# Reading a nanobody interface on small nuclear ribonucleoprotein polypeptide A'

The target is small nuclear ribonucleoprotein polypeptide A', and the binder is a nanobody; residues are numbered sequentially along each chain.

Target sequence: MVKLTNLGATLDQFDAIDFSDNEIRKLDGFPLLRRLKTLLMNNNRICRIGEGLEQALPSLTELVLTNNNISELGELDPLSSIKSLTYLSILRNPVTNKKHYRLYVIYKVPQVRVLDFQKVKLKVSLSPSDGTPDGDLFSY

Starting binder sequence: QVQLVESGGGLVQPGGRLRLSCAASGFTFSDAIMQWYRQSPGTERELVAAIIPSGRMTDYGDSVKGRFTISRDNAKTTVYLEMNSLKPEDTATYYCSAWDGGDRYWGRGTQVTVSS

The predicted pose of the binder on its target:
Amino acid sequence: MVKLTNLGATLDQFDAIDFSDNEIRKLDGFPLLRRLKTLLMNNNRICRIGEGLEQALPSLTELVLTNNNISELGELDPLSSIKSLTYLSILRNPVTNKKHYRLYVIYKVPQVRVLDFQKVKLKVSLSPSDGTPDGDLFSY
Amino acid sequence: QVQLVESGGGLVQPGGRLRLSCAASGFTFSDAIMQWYRQSPGTERELVAAIIPSGRMTDYGDSVKGRFTISRDNAKTTVYLEMNSLKPEDTATYYCSAWDGGDRYWGRGTQVTVSS
């Protein structure tokens, strides 16, 4: 898609940017955007997330990836480096249909406090009665 | 004591518009995820729209996307639902809901009826 390095000074005056409704296939290539807190990427074709996003987006707090093409759990791993990330939506991506999707994201990206518009909660184990709990600690 | 008071419902013709409001008190509104739900008789409540504290992230149910807009005014502790291009299937009781970090609260609802 468009390389953003030539627009860095112009874009670094915004605390929110909306790139929704485009044809973006990979979340990467950002110039240094120190002020950016909110990035909206709804309705793209994102299937890959670049490494090192935290270096370009050090203040990113709110990320919307709703309605994209992320299909495998491991494709979300680069988000773990964005330590400021607090609100995340991955709704309507194929990956949300994977077994243990929500638990995976909560453990892999533990800084996120609201996932898919639902607060991350610690689930209390309801029954360790057989001595072999088949449920790991999870939250939703 | 938490209170969520919906208003702005009524009878409207197909293609019409309404704006719902939900005045909130009794909790830290600026930290809450605010939502609109609706329910027709004999059905389960369904999510209509959701908005996070900053107002910048929103989500919509498939049947209302592009027609409804959720917004919030944190200074007035009020959340809104702008409803355009209303259809008979939008007829329902609309509920305001708040999720402030552990607890979910509900309003009493306001009736929206779309009929010619």

The structures and the effects on binding described here are all computed, judged from how a structure prediction model rated each interface, and none has been measured.

## Candidate 1: I52→Y

I52 sits in CDR2 of the binder. In the starting design, which is the first lead, its nonpolar side chain packs against E62, Y87 and F117 of the target. The mutation puts a larger aromatic ring with a hydroxyl group in its place. Should the I52→Y variant bind the target worse than the current lead?

Result: Yes, much worse, by prediction. The starting design remains the current lead. The model finds no placement of Y52 that can be trusted, so there are no new contacts to read. A likely reason is that tyrosine is too bulky for the space isoleucine fills.

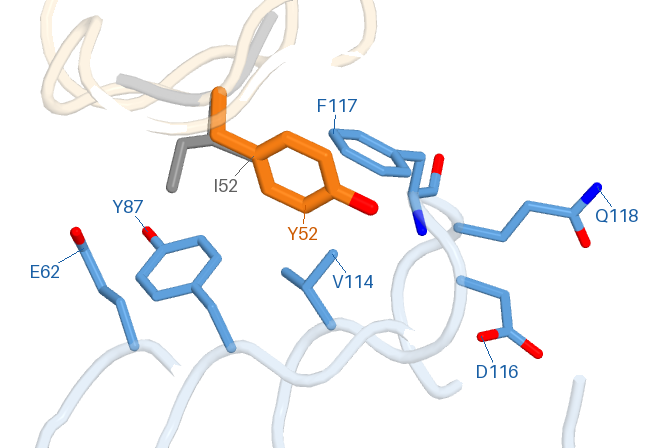
I52→Y laid onto the earlier design's pose, with the old side chain in gray, the new one in orange and target residues including E62, Y87 and F117 in blue. Dashes in these pictures mark polar contacts in a single prediction; the description keeps to bonds found in a majority of the models.

## Candidate 2: P53→A

P53 is the next residue along CDR2, and it packs against Y87 of the target. The mutation trims its ring down to a single methyl group. Should we expect P53→A to boost binding?

Result: No, a large decline is predicted, and the current lead is unchanged. The modelled position of A53 is too uncertain to describe its contacts. Alanine has less nonpolar surface to offer the tyrosine ring, which may be part of the cause.

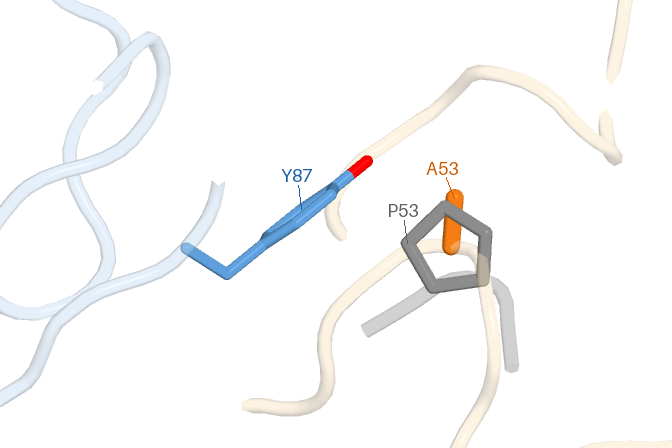
P53→A in the binder, drawn with Y87 of the target.

## Candidate 3: I52→L

Back at I52, which touches E62, Y87 and F117 of the target, the mutation is now to leucine. It has the same atoms as isoleucine, but its side chain branches one carbon further out. How would binding shift if the binder took on I52→L?

Result: It would probably weaken, plainly though not drastically, so the current lead stays. L52 still packs on Y87 and F117 but loses E62, and neighboring P53 loses its contact with Y87. Since only the branching differs, the shape of the side chain probably matters here as well as its greasiness.

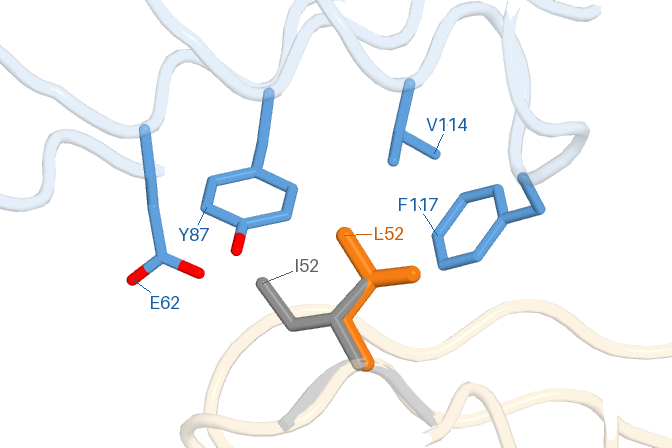
I52→L in the binder, drawn with E62, Y87, V114 and F117 of the target.

## Candidate 4: G102→D

G102 lies in CDR3. With no side chain, it makes only slight contact with K121 of the target. The mutation adds a short, negatively charged side chain. Should the G102→D variant bind worse than the current lead?

Result: No, it is predicted to bind better, and it becomes the new lead. D102 forms a salt bridge with K121 in the model. The attraction between opposite charges is the likely source of the gain.

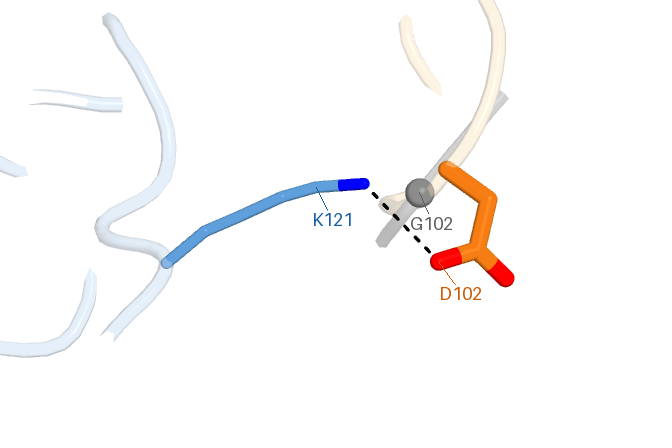
G102→D in the binder, drawn with K121 of the target.

## Candidate 5: I52→G

The current lead now carries D102, and its I52 still packs on E62, Y87 and F117 of the target. The mutation to glycine removes the side chain altogether. Should we expect I52→G to boost binding?

Result: No, expect a steep decline; the lead with D102 is kept. The model offers no dependable pose for G52. Glycine leaves nothing to cover Y87 and F117, and it also makes the loop more flexible, so a loss is unsurprising.

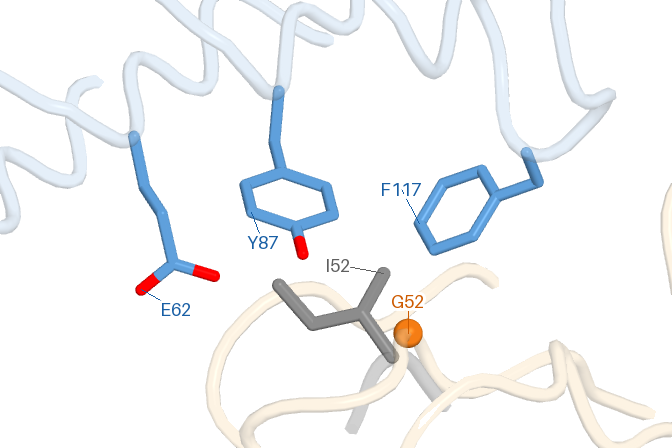
I52→G in the binder, drawn with E62, Y87 and F117 of the target.

## Candidate 6: I33→Y

I33 is in CDR1, where it packs against V114 of the target, one nonpolar side chain on another. The mutation brings in a much larger aromatic side chain. How would binding shift if the binder took on I33→Y?

Result: It would probably weaken severely, so the current lead stands. No reliable position emerges for Y33, and its contacts cannot be compared with those of I33. The added bulk is the likeliest problem.

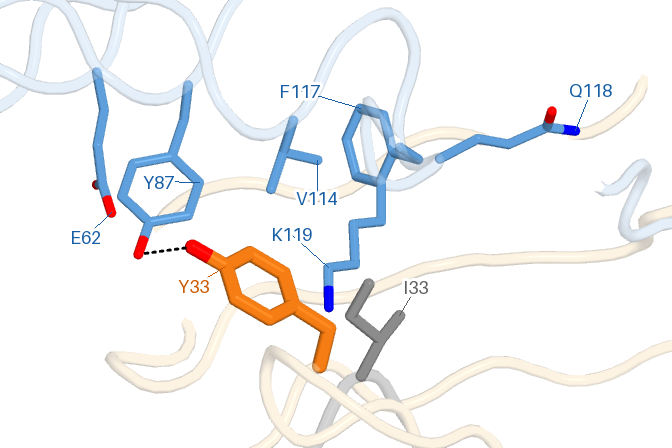
I33→Y in the binder, drawn with target residues including V114, F117 and K119.

## Candidate 7: W99→S

W99 is in CDR3. In the current lead this large aromatic residue only grazes Q118 and K119 of the target. The mutation swaps it for a small, polar serine. Should the W99→S variant bind worse than the current lead?

Result: No, better, according to the prediction, and the lead now carries both D102 and S99. The new side chain makes just a slight contact with K119, so the contacts do not explain the gain. One possibility is that a large nonpolar ring with little to pack against was a burden.

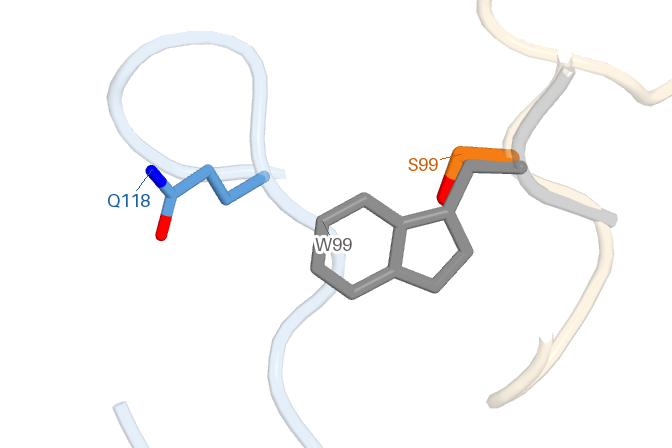
W99→S in the binder, drawn with Q118 of the target.

## Candidate 8: S54→R

S54, in CDR2, forms a hydrogen bond with E62 of the target. The same glutamate also forms a salt bridge with the binder's R56. The mutation replaces the small serine with a long, positively charged arginine. Should we expect S54→R to boost binding?

Result: No, a large drop is predicted, and the current lead holds. R54 does pack on E62 and form a salt bridge with it. However, R56 gives up its own salt bridge to E62 and its hydrogen bond to T38, turning to D15 instead, and M57 no longer packs on E62. The newcomer seems to displace good contacts rather than add to them.

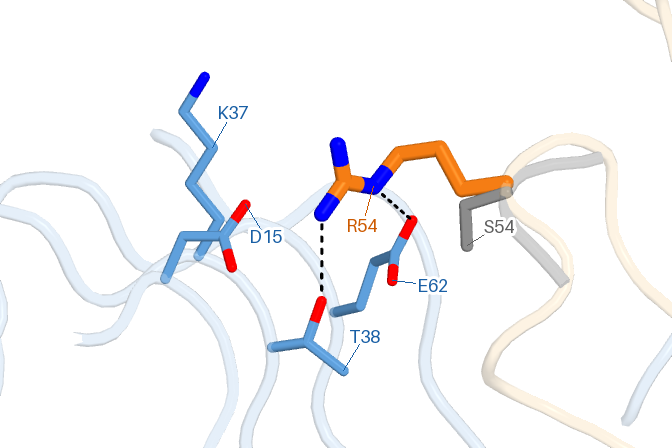
S54→R in the binder, drawn with D15, K37, T38 and E62 of the target.

## Candidate 9: T58→I

T58 is a CDR2 residue that makes only light contact with F117 of the target. The mutation exchanges its hydroxyl group for more nonpolar surface. How would binding shift if the binder took on T58→I?

Result: It would probably not shift, so the current lead is retained. I58 touches F117 as lightly as T58 did. A side chain at the margin of the interface likely has little influence either way.

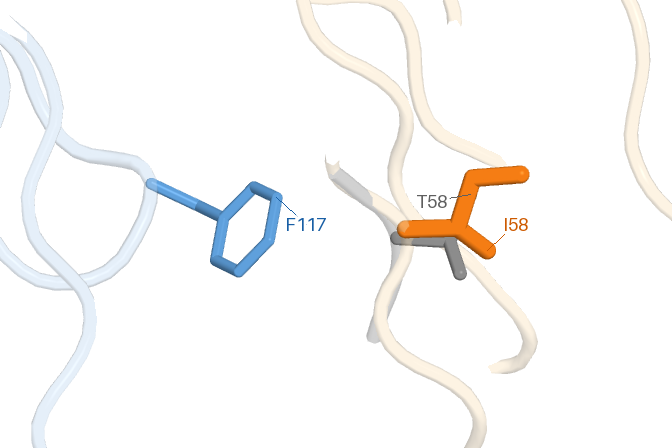
T58→I in the binder, drawn with F117 of the target.

## Candidate 10: D59→R

D59, near the end of CDR2, packs on L91 and F117 of the target and forms a salt bridge with R92. The mutation reverses its charge from negative to positive. Should the D59→R variant bind worse than the current lead?

Result: Yes, far worse, the model suggests, and the lead does not change. R59 still packs on L91 and F117, but the salt bridge is gone and two positive charges now sit in the same region. Elsewhere, the hydrogen bond from the backbone of D31 to K119 and the packing of A50 on F117 are lost. Repulsion from R92 is a reasonable explanation.

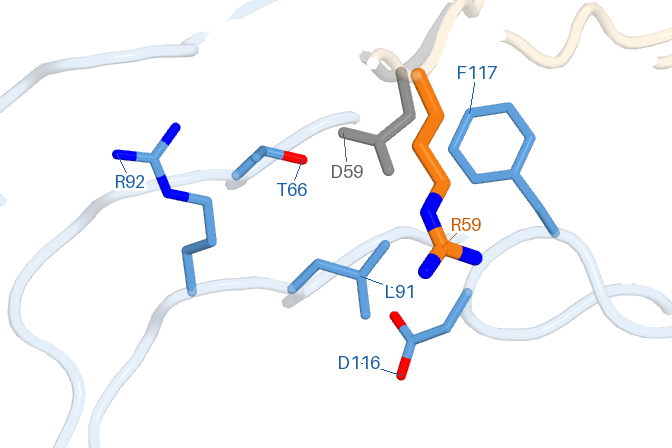
D59→R in the binder, drawn with T66, L91, R92, D116 and F117 of the target.

## Candidate 11: R56→K

R56, in CDR2, packs on T38 of the target, forms a hydrogen bond with it, and forms a salt bridge with E62. The mutation keeps the positive charge on a different side chain. Should we expect R56→K to boost binding?

Result: No, little or no change is expected, and the current lead remains. K56 forms a salt bridge with D15 instead of E62, and packs on A16 and T38. With two acidic target residues nearby, a positive charge can probably trade one partner for the other at little cost.

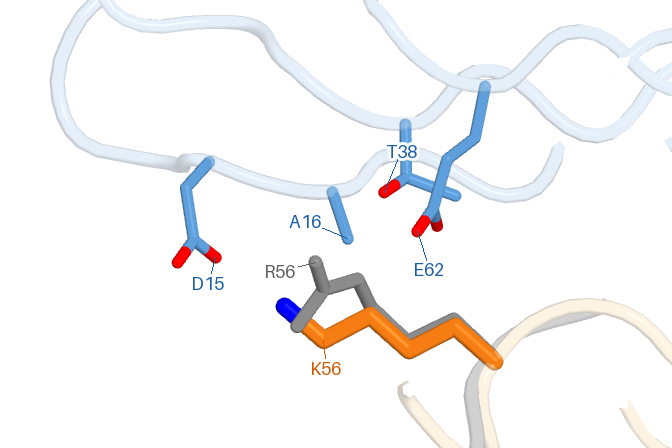
R56→K in the binder, drawn with D15, A16, T38 and E62 of the target.

## Candidate 12: M57→L

M57, in CDR2, has a long, flexible side chain that packs on E62, V64, Y87, L88 and F117 of the target. The mutation substitutes a shorter, branched one, also nonpolar. How would binding shift if the binder took on M57→L?

Result: It would likely weaken a great deal, so the current lead stays in place. L57 keeps every one of those contacts except L88. Around it, I52 loses E62 and D59 loses L91. Leucine's shorter reach may be the root of this, though the lost contacts look modest beside so large a predicted drop.

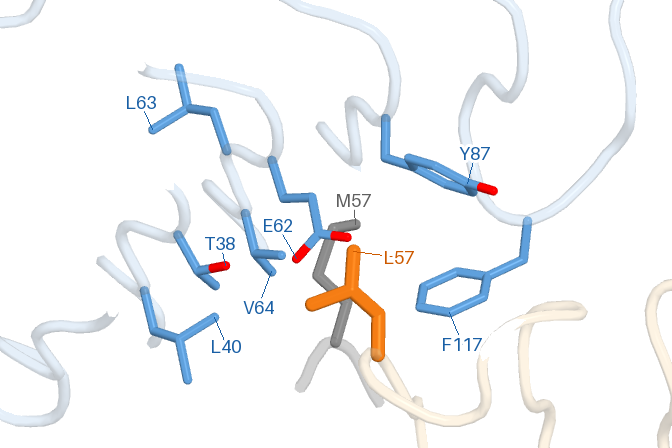
M57→L in the binder, drawn with target residues including E62, V64, Y87 and F117.

## Candidate 13: G101→Q

G101, in CDR3, makes only slight contact with K119 of the target. The mutation adds a long, polar, uncharged side chain. Should the G101→Q variant bind worse than the current lead?

Result: No, about the same, by prediction, and the lead is not replaced. Q101 brushes against both K119 and K121 without settling on either. Binder residue K65 also no longer sits close to the like-charged R92, yet no clear benefit appears. An uncharged side chain probably gains little from two lysines.

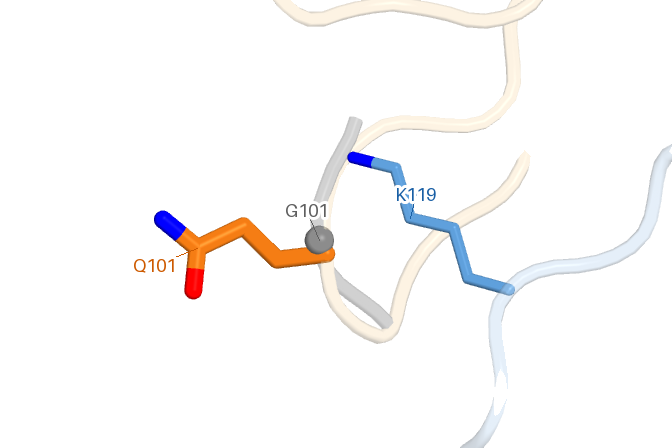
G101→Q in the binder, drawn with K119 of the target.

## Candidate 14: I33→K

In the current lead, I33 in CDR1 packs on both V114 and K119 of the target. The mutation replaces it with a long, positively charged lysine. Should we expect I33→K to boost binding?

Result: No, a sharp decline is predicted, and the current lead is kept. K33 has no pose worth trusting. A positive charge suits neither nonpolar V114 nor positively charged K119, which probably accounts for the loss.

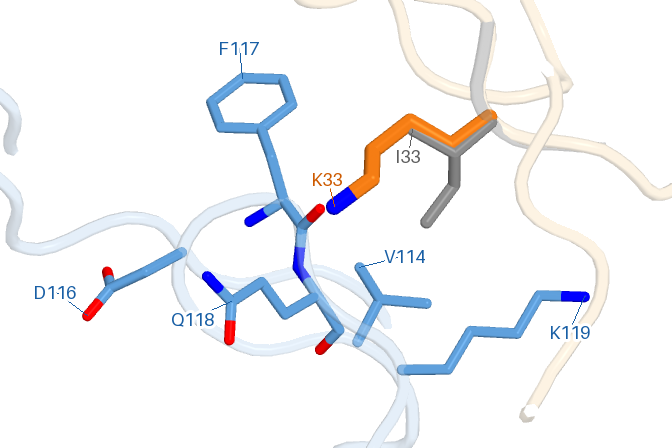
I33→K laid onto the earlier design's pose, drawn with target residues including V114, F117 and K119.

## Candidate 15: D59→Y

D59 packs on L91 and F117 of the target and forms a salt bridge with R92. Here the mutation removes the charge and adds an aromatic ring. How would binding shift if the binder took on D59→Y?

Result: It would probably weaken greatly, leaving the current lead as it was. Y59 packs on T66, L91 and F117. There are other gains too: I33 reaches F117, the Q35 side chain forms a hydrogen bond with the backbone of F117, and D62 packs on R92. The predicted loss despite all this suggests that the salt bridge to R92 matters more.

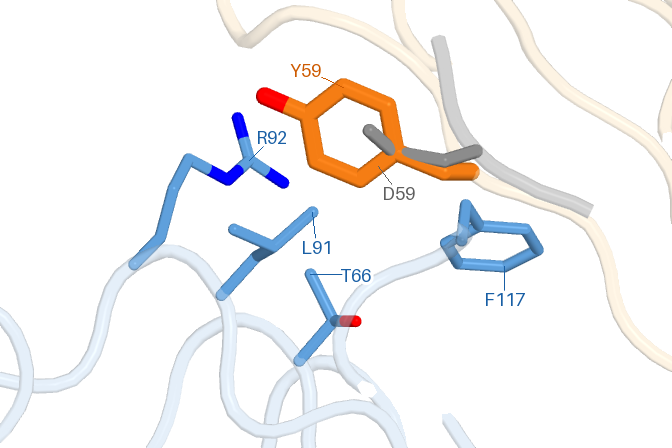
D59→Y in the binder, drawn with T66, L91, R92 and F117 of the target.

## Candidate 16: D102→E

D102, in CDR3, makes only light contact with K121 of the target in the current lead. The mutation keeps the negative charge but extends the side chain by one carbon. Should the D102→E variant bind worse than the current lead?

Result: No, roughly the same, as far as the model can tell, so D102 is kept. E102 also touches K121 lightly, while I33 loses its packing on K119. Either acidic residue probably places a suitable charge near the lysine.

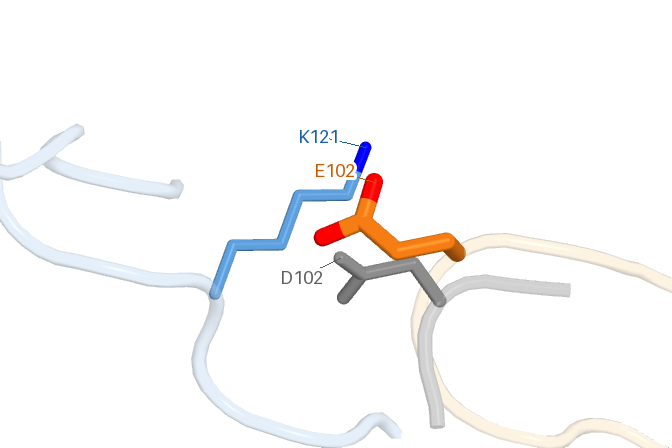
D102→E in the binder, drawn with K121 of the target.

## Candidate 17: I33→A

I33 packs on V114 and K119 of the target. The mutation keeps the position nonpolar but cuts the side chain back to a methyl group. Should we expect I33→A to boost binding?

Result: No, expect a pronounced decline, with the current lead unchanged. A33 cannot be placed with confidence. Alanine is probably too small to fill the space that isoleucine occupies.

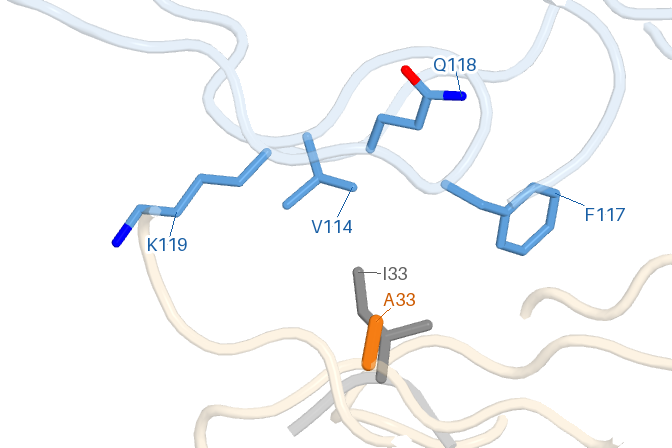
I33→A in the binder, drawn with V114, F117, Q118 and K119 of the target.

## Candidate 18: R56→Y

R56 packs on T38 of the target, forms a hydrogen bond with it, and forms a salt bridge with E62. The mutation gives up the positive charge for an aromatic ring. How would binding shift if the binder took on R56→Y?

Result: It would probably not shift, and the current lead stands. Y56 packs on A16 and T38. M57 gains S89 but loses E62, and I33 loses K119. Packing by the ring may make up for the missing charge.

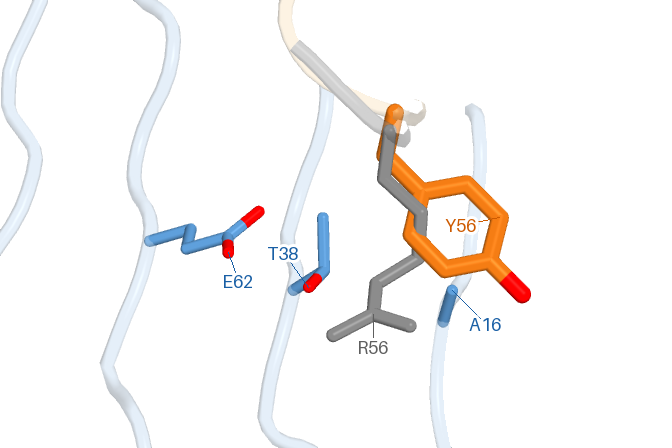
R56→Y in the binder, drawn with A16, T38 and E62 of the target.

## The final design

The best design is the starting nanobody with G102→D/W99→S. It is predicted to bind far better than the start, and its modelled interface is a confident one.

Final binder sequence: QVQLVESGGGLVQPGGRLRLSCAASGFTFSDAIMQWYRQSPGTERELVAAIIPSGRMTDYGDSVKGRFTISRDNAKTTVYLEMNSLKPEDTATYYCSASDGDDRYWGRGTQVTVSS

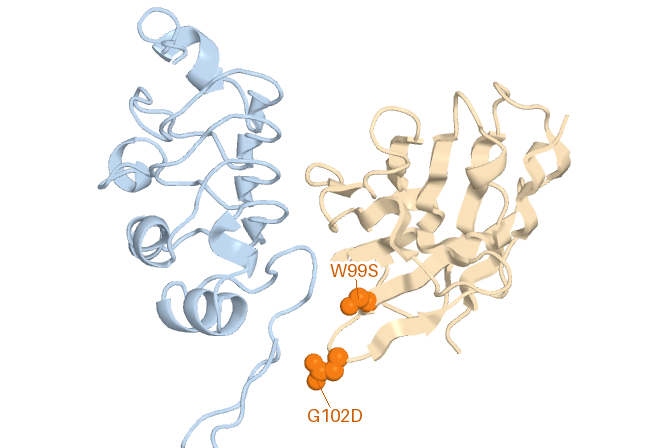
The whole final complex, with the target in pale blue, the binder in pale orange and the side chains that differ from the start as orange spheres.

## What this target wants from a binder

The predictions favor a CDR2 that presses nonpolar side chains onto Y87 and F117 of the target. Position 52 favors isoleucine: tyrosine, leucine and glycine all do worse. Position 57 favors methionine over leucine, and position 53 favors proline over alanine. In CDR1, position 33 favors a mid-sized nonpolar side chain, since tyrosine, alanine and lysine are all predicted to cost a great deal.

Charge matters at the edges. Position 59 favors aspartate facing R92; neither a positive charge nor an uncharged ring replaces it. Position 102 favors an acid near K121, and aspartate and glutamate look equivalent. Position 54 favors small serine beside E62, where arginine disturbs its neighbors.

Other positions are more forgiving. Arginine, lysine and tyrosine are predicted to perform alike at 56, as do threonine and isoleucine at 58, and glycine and glutamine at 101. At 99, serine is favored over tryptophan, for reasons the contacts leave open.

What to avoid, then, is resizing the side chains that pack in the center, placing positive charge near R92 or K119, and crowding E62. A new contact is no guarantee of a gain: S54→R and D59→Y both make some, and both are predicted to bind far worse.